# Side-chain changes in a nanobody designed against ThiS

The target is ThiS, a small bacterial sulfur carrier protein. Its site comprises strand residues V33, E35 and E58 to H61, together with loop residues N6, R31, I40, S42 and the C-terminal stretch from F62 to G65.

Target sequence: MRIKVNGEEREILSPLSLQEYLDSLGLSERRVVVEYNGEILSKEAWPNTTLKDGDRLEIVHFVGGG

Starting nanobody (VHH): EVQLVESGGGLVQPGGSLRLSCAASGRTFGIRVVGWFRQAPGQEREFVALIAWRADYTDYSDSAKGRFTISRDNAKNTVYLQMNSLKPEDTGVYFCAAVVGGGRITEYWGQGTQVTVSS

Modelled complex:
Amino acid sequence: MRIKVNGEEREILSPLSLQEYLDSLGLSERRVVVEYNGEILSKEAWPNTTLKDGDRLEIVHFVGGG
Amino acid sequence: EVQLVESGGGLVQPGGSLRLSCAASGRTFGIRVVGWFRQAPGQEREFVALIAWRADYTDYSDSAKGRFTISRDNAKNTVYLQMNSLKPEDTGVYFCAAVVGGGRITEYWGQGTQVTVSS
């Protein structure tokens, strides 16, 4: 399936929850904000949000600790 | 480009309060999230709070919950951190940071404002 992440196309080989996707990127940190199809999702919603073909993600995170 | 200037730091007694301001200028229309971080001498910079620029979404560190409140005034391009019940452990340099979207995500930081909690 294909999704758009921060304006760039990404291919995902299998269905993943938003939580699993963020884990795979090393971004499962408390200071990450995720906009899913134009709406900010709280961390509690991430495990129950399954990514679908054509989804759009904006992943906002601070690198400030290194 | 976005410039951030922190203000409002100072010396305060334990149990006291301070309100920090983070004034943003430049291409502020692209700001997605603003956050506050702090760094004590010899320590790594740690997250304190964040607020979404265009939504009613905030998040806090465990140490900030219940004592600190982040807010914003978009007309002034300013984010605030109200700090109550201050403890000596809150001492440090407080930085605001903005994440700007629009293709590639870019991160901008202020120079920091000193907060000292001491009797």

Numbering runs sequentially along each chain and follows no antibody scheme. All structures and binding changes are computational predictions, not experimental observations. Each step changes the binder and is compared with the best design so far.

## Step 1: A97->E

Binder A97, in CDR3, rests against target F62. With glutamate here, predicted binding is reduced and the complex cannot be modelled reliably. A charged group is probably a poor replacement for a small nonpolar one beside an aromatic ring.

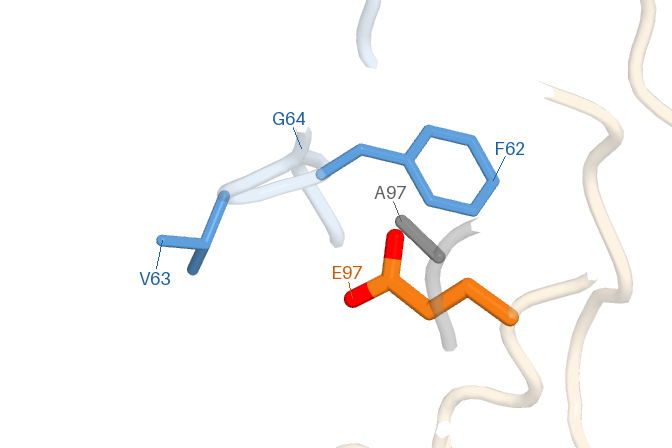
A97->E near target F62, V63 and G64, with the old side chain gray, the new one orange and target residues blue. Only one of the repeated predictions is pictured each time, with dashes for its possible hydrogen bonds; the text counts only contacts that most of the models share.

## Step 2: R104->T

CDR3 residue R104 has no consistent contact with the target. Predicted binding is essentially unchanged. Threonine makes no lasting contact either, while binder L50 loses target R31 and binder D59 loses its salt bridge to target K43.

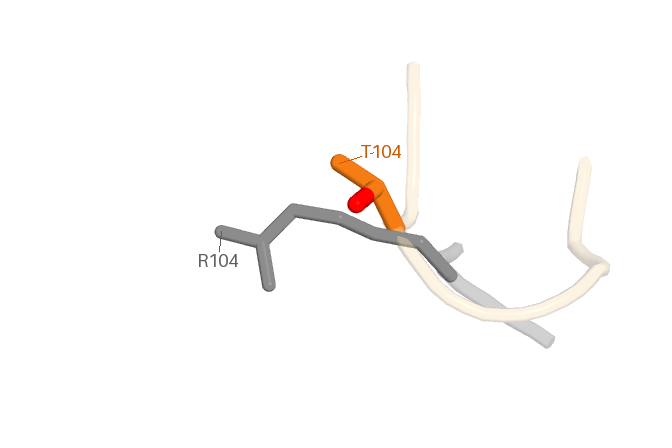
R104->T, with no target residue near enough to show.

## Step 3: L50->F/A98->P/I105->L

In CDR2, L50 lies against target R31 and V33. In CDR3, A98 grazes target F62, and I105 grazes target N6 and I59. The modelled interaction gets weaker, with no dependable binding arrangement. Crowding by phenylalanine or a backbone constrained by proline could contribute, but the effects cannot be separated.

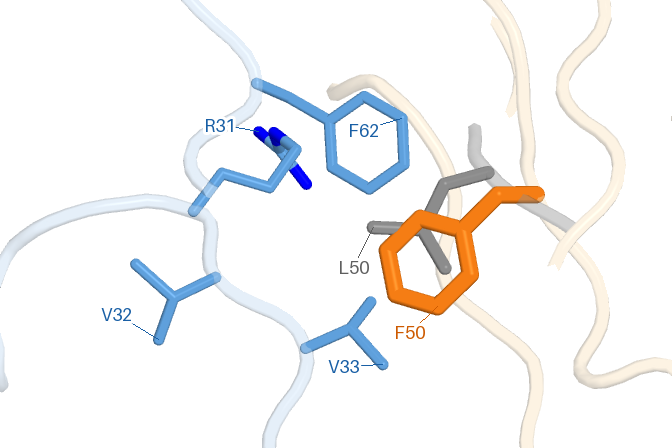
L50->F beside target R31, V33 and F62.

## Step 4: A55->F

A55, in CDR2, contacts target I40. Phenylalanine leaves predicted binding about the same. The ring meets the same isoleucine and finds no further partner, suggesting that extra bulk is tolerated here but adds little.

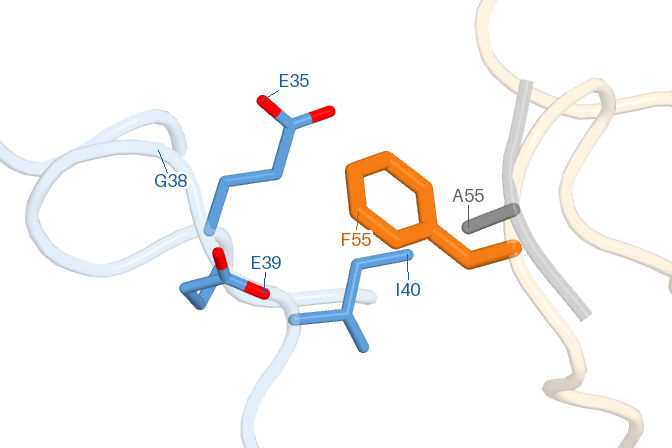
A55->F near target E35, E39 and I40.

## Step 5: L50->F/Y57->H/D59->E

All three lie in CDR2: L50 contacts target R31 and V33, Y57 covers target V33, I40 and S42, and D59 pairs with target K43. The combination is expected to hurt, and the binder's placement becomes uncertain. L50->F is shared with step 3, which makes it a suspect without establishing its role.

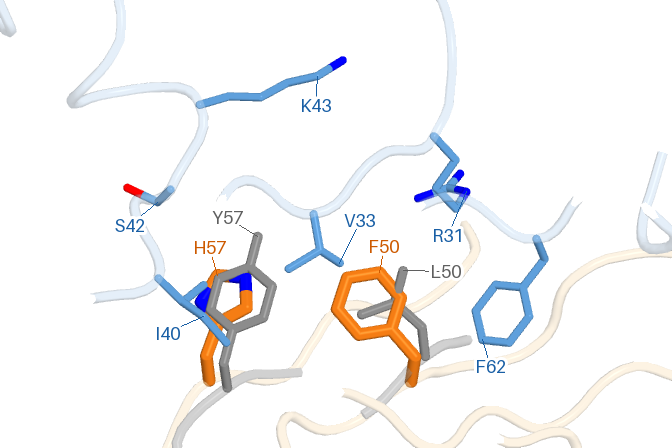
L50->F/Y57->H near target R31, V33, I40 and S42.

## Step 6: V33->F/D59->N/G103->N

The binder's V33, in CDR1, sits against the target's V33, V60 and F62. Binder D59 pairs with target K43, and G103 in CDR3 brushes target N6. The result is a predicted loss, without a trustworthy model of the complex. Asparagine cannot form the salt bridge, but either accompanying change could also be responsible.

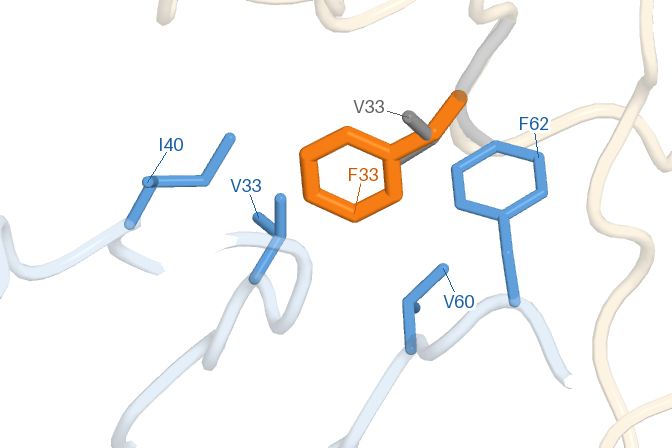
Binder V33->F among target V33, I40, V60 and F62.

## Step 7: R54->W/Y57->V/G103->S

R54, in CDR2, has no regular partner on ThiS. Y57 covers target V33, I40 and S42, and G103 brushes target N6. Predicted binding stays level. W54 and S103 make no stable contact, while V57 touches target I40, L41 and S42, and binder A52 reaches I40. These small gains may offset the lost contact with target V33.

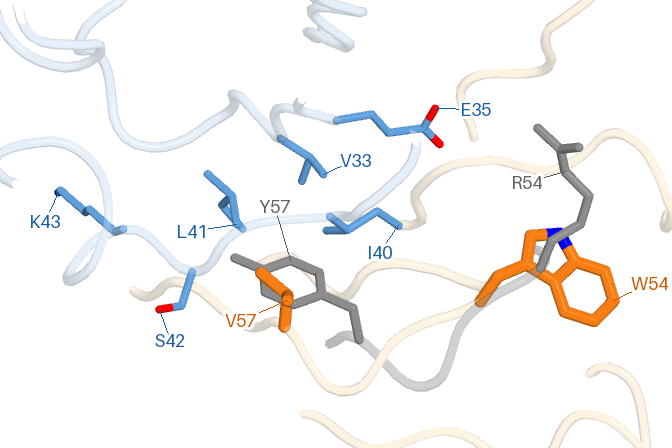
Y57->V/R54->W near target V33, I40, L41 and S42.

## Step 8: V34->L/D59->Y/E107->I

V34, in CDR1, lightly touches target F62, and D59 pairs with target K43. E107, in CDR3, contacts target F62 and V63 and hydrogen-bonds to the V63 backbone. Predicted binding is reduced, and no reliable arrangement emerges. Removing both acidic side chains may cost polar contacts, though no single change can be blamed.

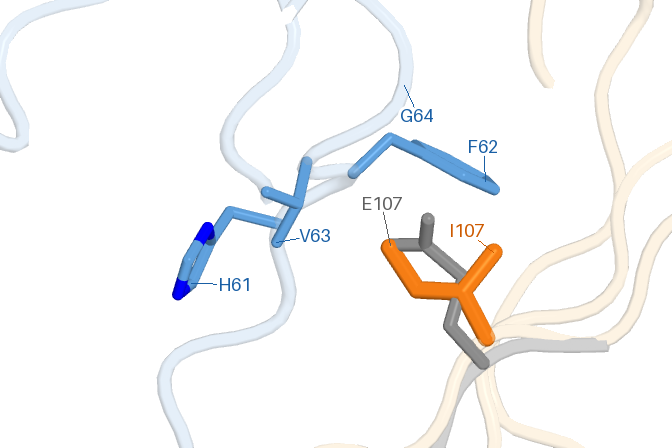
E107->I beside target H61 to G64.

## Step 9: Y57->V

This step replaces only Y57, which covers target V33, I40 and S42. The modelled interaction is about as strong as before. Valine retains I40 and S42, but both it and binder L50 lose target V33, while binder D59 gains a salt bridge to target R31. The ring appears dispensable in this setting.

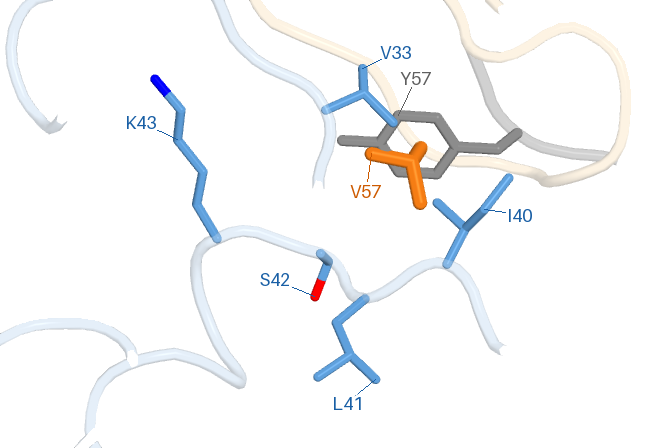
Y57->V near target V33, I40 and S42.

## Step 10: I105->Y

I105 makes only glancing contact with target N6 and I59. With tyrosine, predicted binding is improved, and this variant becomes the best design so far. Y105 lies against target N6 and V60 and hydrogen-bonds to E58, while binder D59 gains a salt bridge to target R31. The longer side chain probably helps by bringing both a ring and a hydroxyl within reach of the target strand.

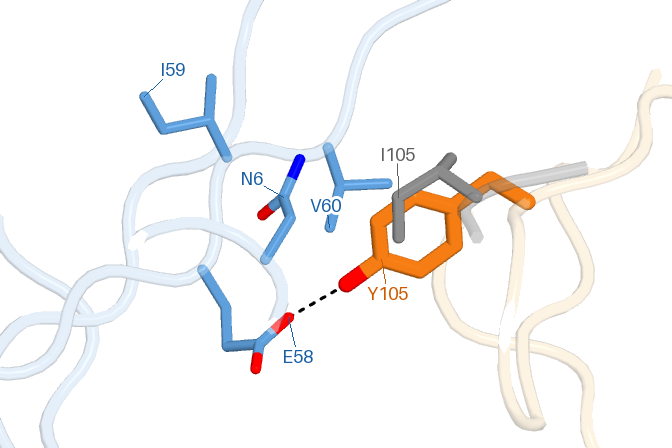
I105->Y beside target N6, E58, I59 and V60.

## Step 11: G35->F/L50->F/E107->D

In the Y105 design, CDR1 residue G35 just reaches target F62, and L50 contacts target V33. E107 touches target F62 and V63 and hydrogen-bonds to the backbone of V63 and G64. A large predicted loss follows, with the binding arrangement unresolved. The added rings may crowd the interface, and aspartate may be too short to preserve the hydrogen bonds.

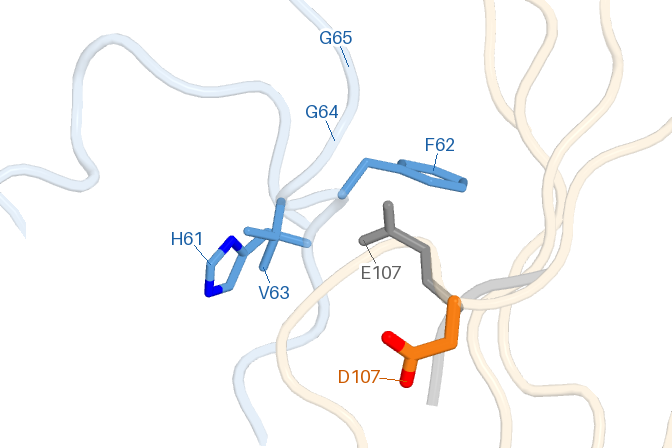
E107->D beside target H61 to G65.

## Step 12: R104->T

R104 still lacks a consistent target contact in the Y105 design. Threonine is again expected to make little difference. It too stays clear of ThiS, and the change is not retained.

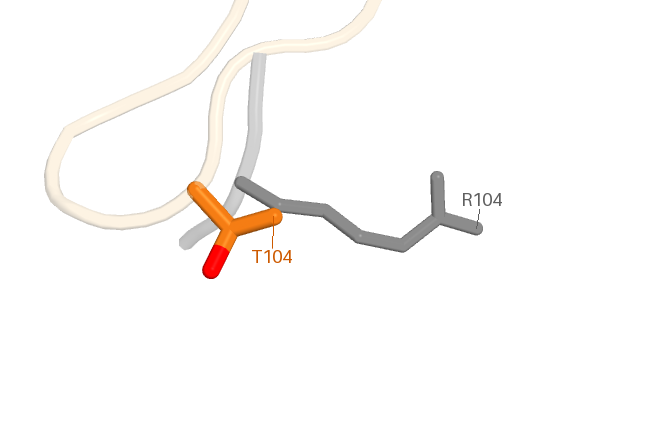
R104->T, with no target residue within drawing range.

## Step 13: V33->Y/V100->A/R104->T

Binder V33 contacts target V33, V60 and F62, whereas V100 and R104 in CDR3 have no lasting partners. The modelled interaction gets much stronger, and all three changes join Y105 in the best design so far.

Y33 keeps the valine's contacts, extends to target I40 and E35, and hydrogen-bonds to E35. A100 remains unengaged, but T104 now touches target N6 and forms a backbone-to-backbone hydrogen bond with H61. Framework residue F37 shifts from target G65 to V63 and G64, and framework R45 also reaches G64. Binder A97 loses target F62, and Y105 loses target N6.

Tyrosine suits a nonpolar patch bordered by an acid, so Y33 is a plausible contributor. However, it is never tested alone, and R104->T, neutral by itself, may matter in combination.

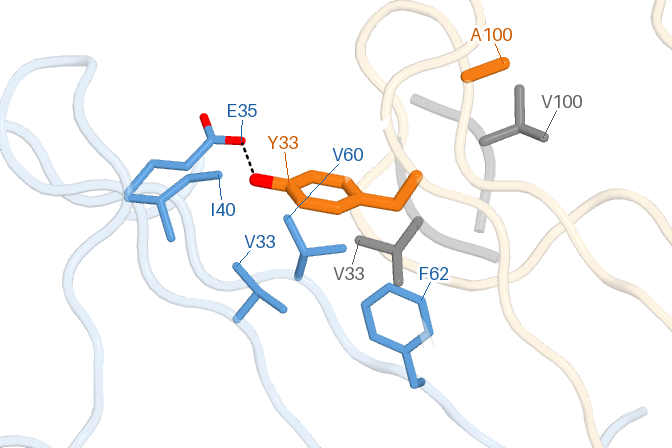
Binder V33->Y/V100->A, shown with target V33, E35, I40, V60 and F62.

## Step 14: Y57->V

In the design carrying Y33, binder Y57 still covers target V33, I40 and S42. This time valine sharply reduces predicted binding. It keeps only I40, whereas in steps 7 and 9 it also held S42. The rearranged interface may be less able to accommodate a short side chain, so the earlier tolerance does not transfer.

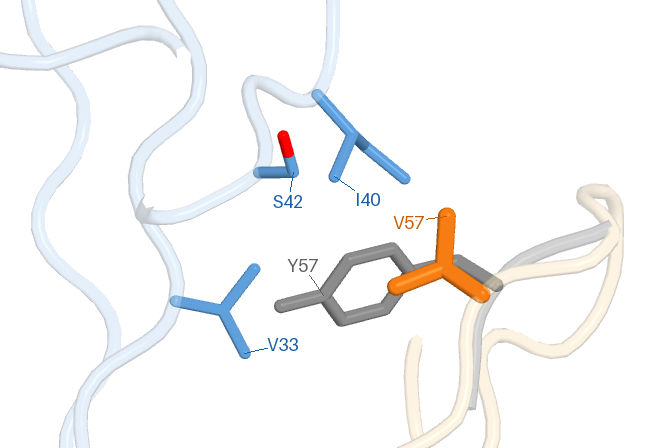
Y57->V beside target V33, I40 and S42.

## Step 15: R32->H/T104->W/T106->E

R32, in CDR1, forms a salt bridge with target E35. T104 and T106 in CDR3 both make backbone hydrogen bonds with target H61. T104 also touches target N6, while T106 contacts target F62 and bonds to the V63 backbone. The combination is expected to hurt badly and yields no credible complex. It plausibly disturbs both the charge pair and the backbone pairing.

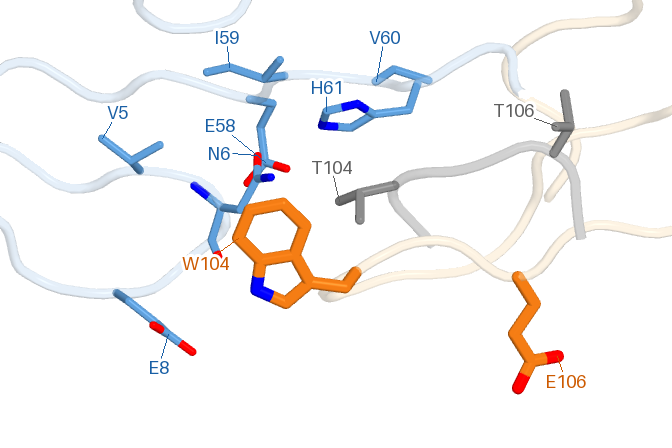
T104->W/T106->E near target N6 and E58 to H61.

## Step 16: R32->M

Here R32, the partner of target E35, is changed alone. The predicted loss is large. Methionine only skims target E35 and V60, and the framework loosens: F37 loses target V63, R45 loses G64 and F47 loses F62. Binder A97 regains target F62 and Y105 regains E58 and V60, without making up the difference. Since methionine is long but neutral, the missing positive charge is the likely cause.

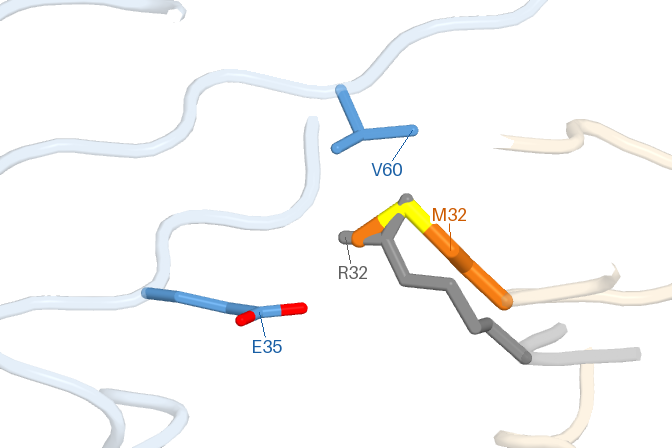
R32->M beside target E35 and V60.

## Step 17: T106->Y

T106 lies against target F62 and hydrogen-bonds with the backbone of H61 and V63. With tyrosine, the modelled interaction gets much weaker. Y106 holds no stable contact, binder F37 slips from target V63 and G64 back to G65, and binder R45 loses G64. Binder A97 and Y105 recover target F62 and E58, respectively. The ring probably cannot fit where the two backbones approach closely.

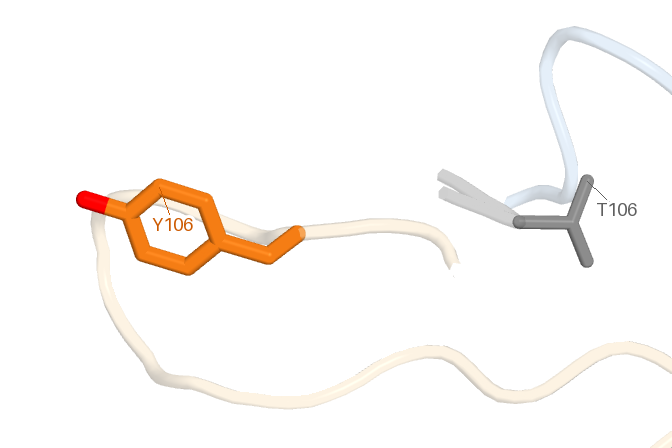
T106->Y, with no target residue close enough to appear.

## Step 18: R32->Y/L50->K/Y57->F

R32 pairs with target E35, L50 contacts target R31, V33 and F62, and Y57 covers target V33, I40 and S42. Predicted binding is greatly reduced, and the binder has no well-defined placement. Losing arginine could suffice, judging from step 16, and lysine also brings a positive charge to a largely nonpolar patch beside target R31.

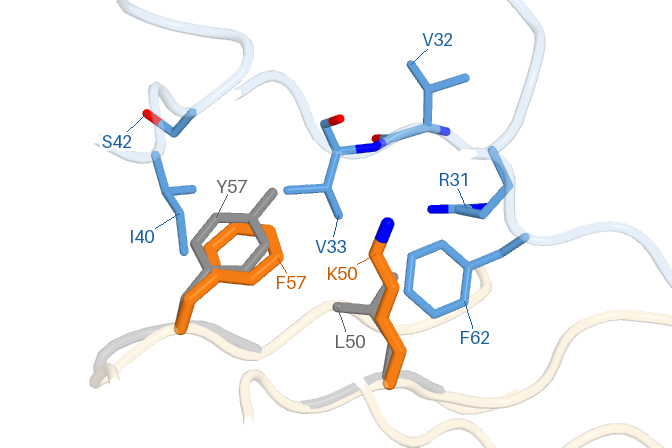
L50->K/Y57->F near target R31, V33, I40, S42 and F62.

## The final design and what the predictions favor

The best design overall comes from step 13 and carries V33->Y/V100->A/R104->T/I105->Y. Its predicted binding is much improved over the start, and its interface is modelled with moderate confidence.

Final nanobody: EVQLVESGGGLVQPGGSLRLSCAASGRTFGIRYVGWFRQAPGQEREFVALIAWRADYTDYSDSAKGRFTISRDNAKNTVYLQMNSLKPEDTGVYFCAAVAGGGTYTEYWGQGTQVTVSS

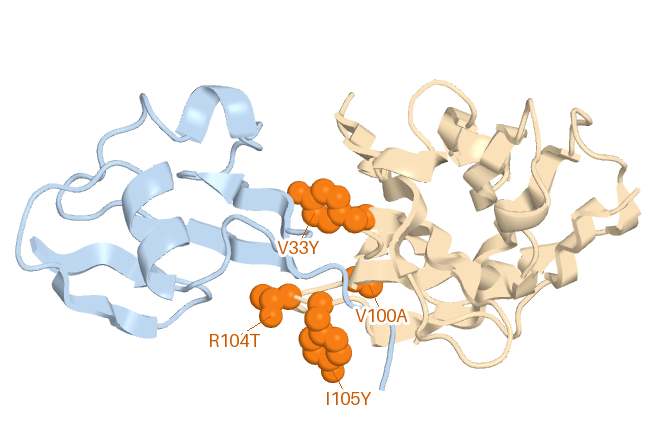
The final complex, with ThiS pale blue, the nanobody pale orange and the changed side chains as orange spheres.

The predictions favor nonpolar coverage of target V33, I40, V60 and F62, supplied by binder Y33, L50, Y57 and V99 with framework F37 and F47. Around this patch, target E35 takes a positive charge from binder R32 and a hydrogen bond from Y33, while target R31 pairs with binder D59. Along the target's C-terminal stretch, the compact binder residues T104 and T106 hydrogen-bond to the backbone, and framework F37, R45 and W109 meet G64. Tyrosine at binder position 105 gives a predicted gain when introduced, although it is not among the main final contacts.

The predictions argue against neutralizing binder position 32, placing an acid at 97, putting a bulky ring at 106, or shortening Y57 to valine in the final interface. Every variant replacing L50 also has reduced predicted binding, but always alongside other changes, so the case for keeping that leucine is less direct.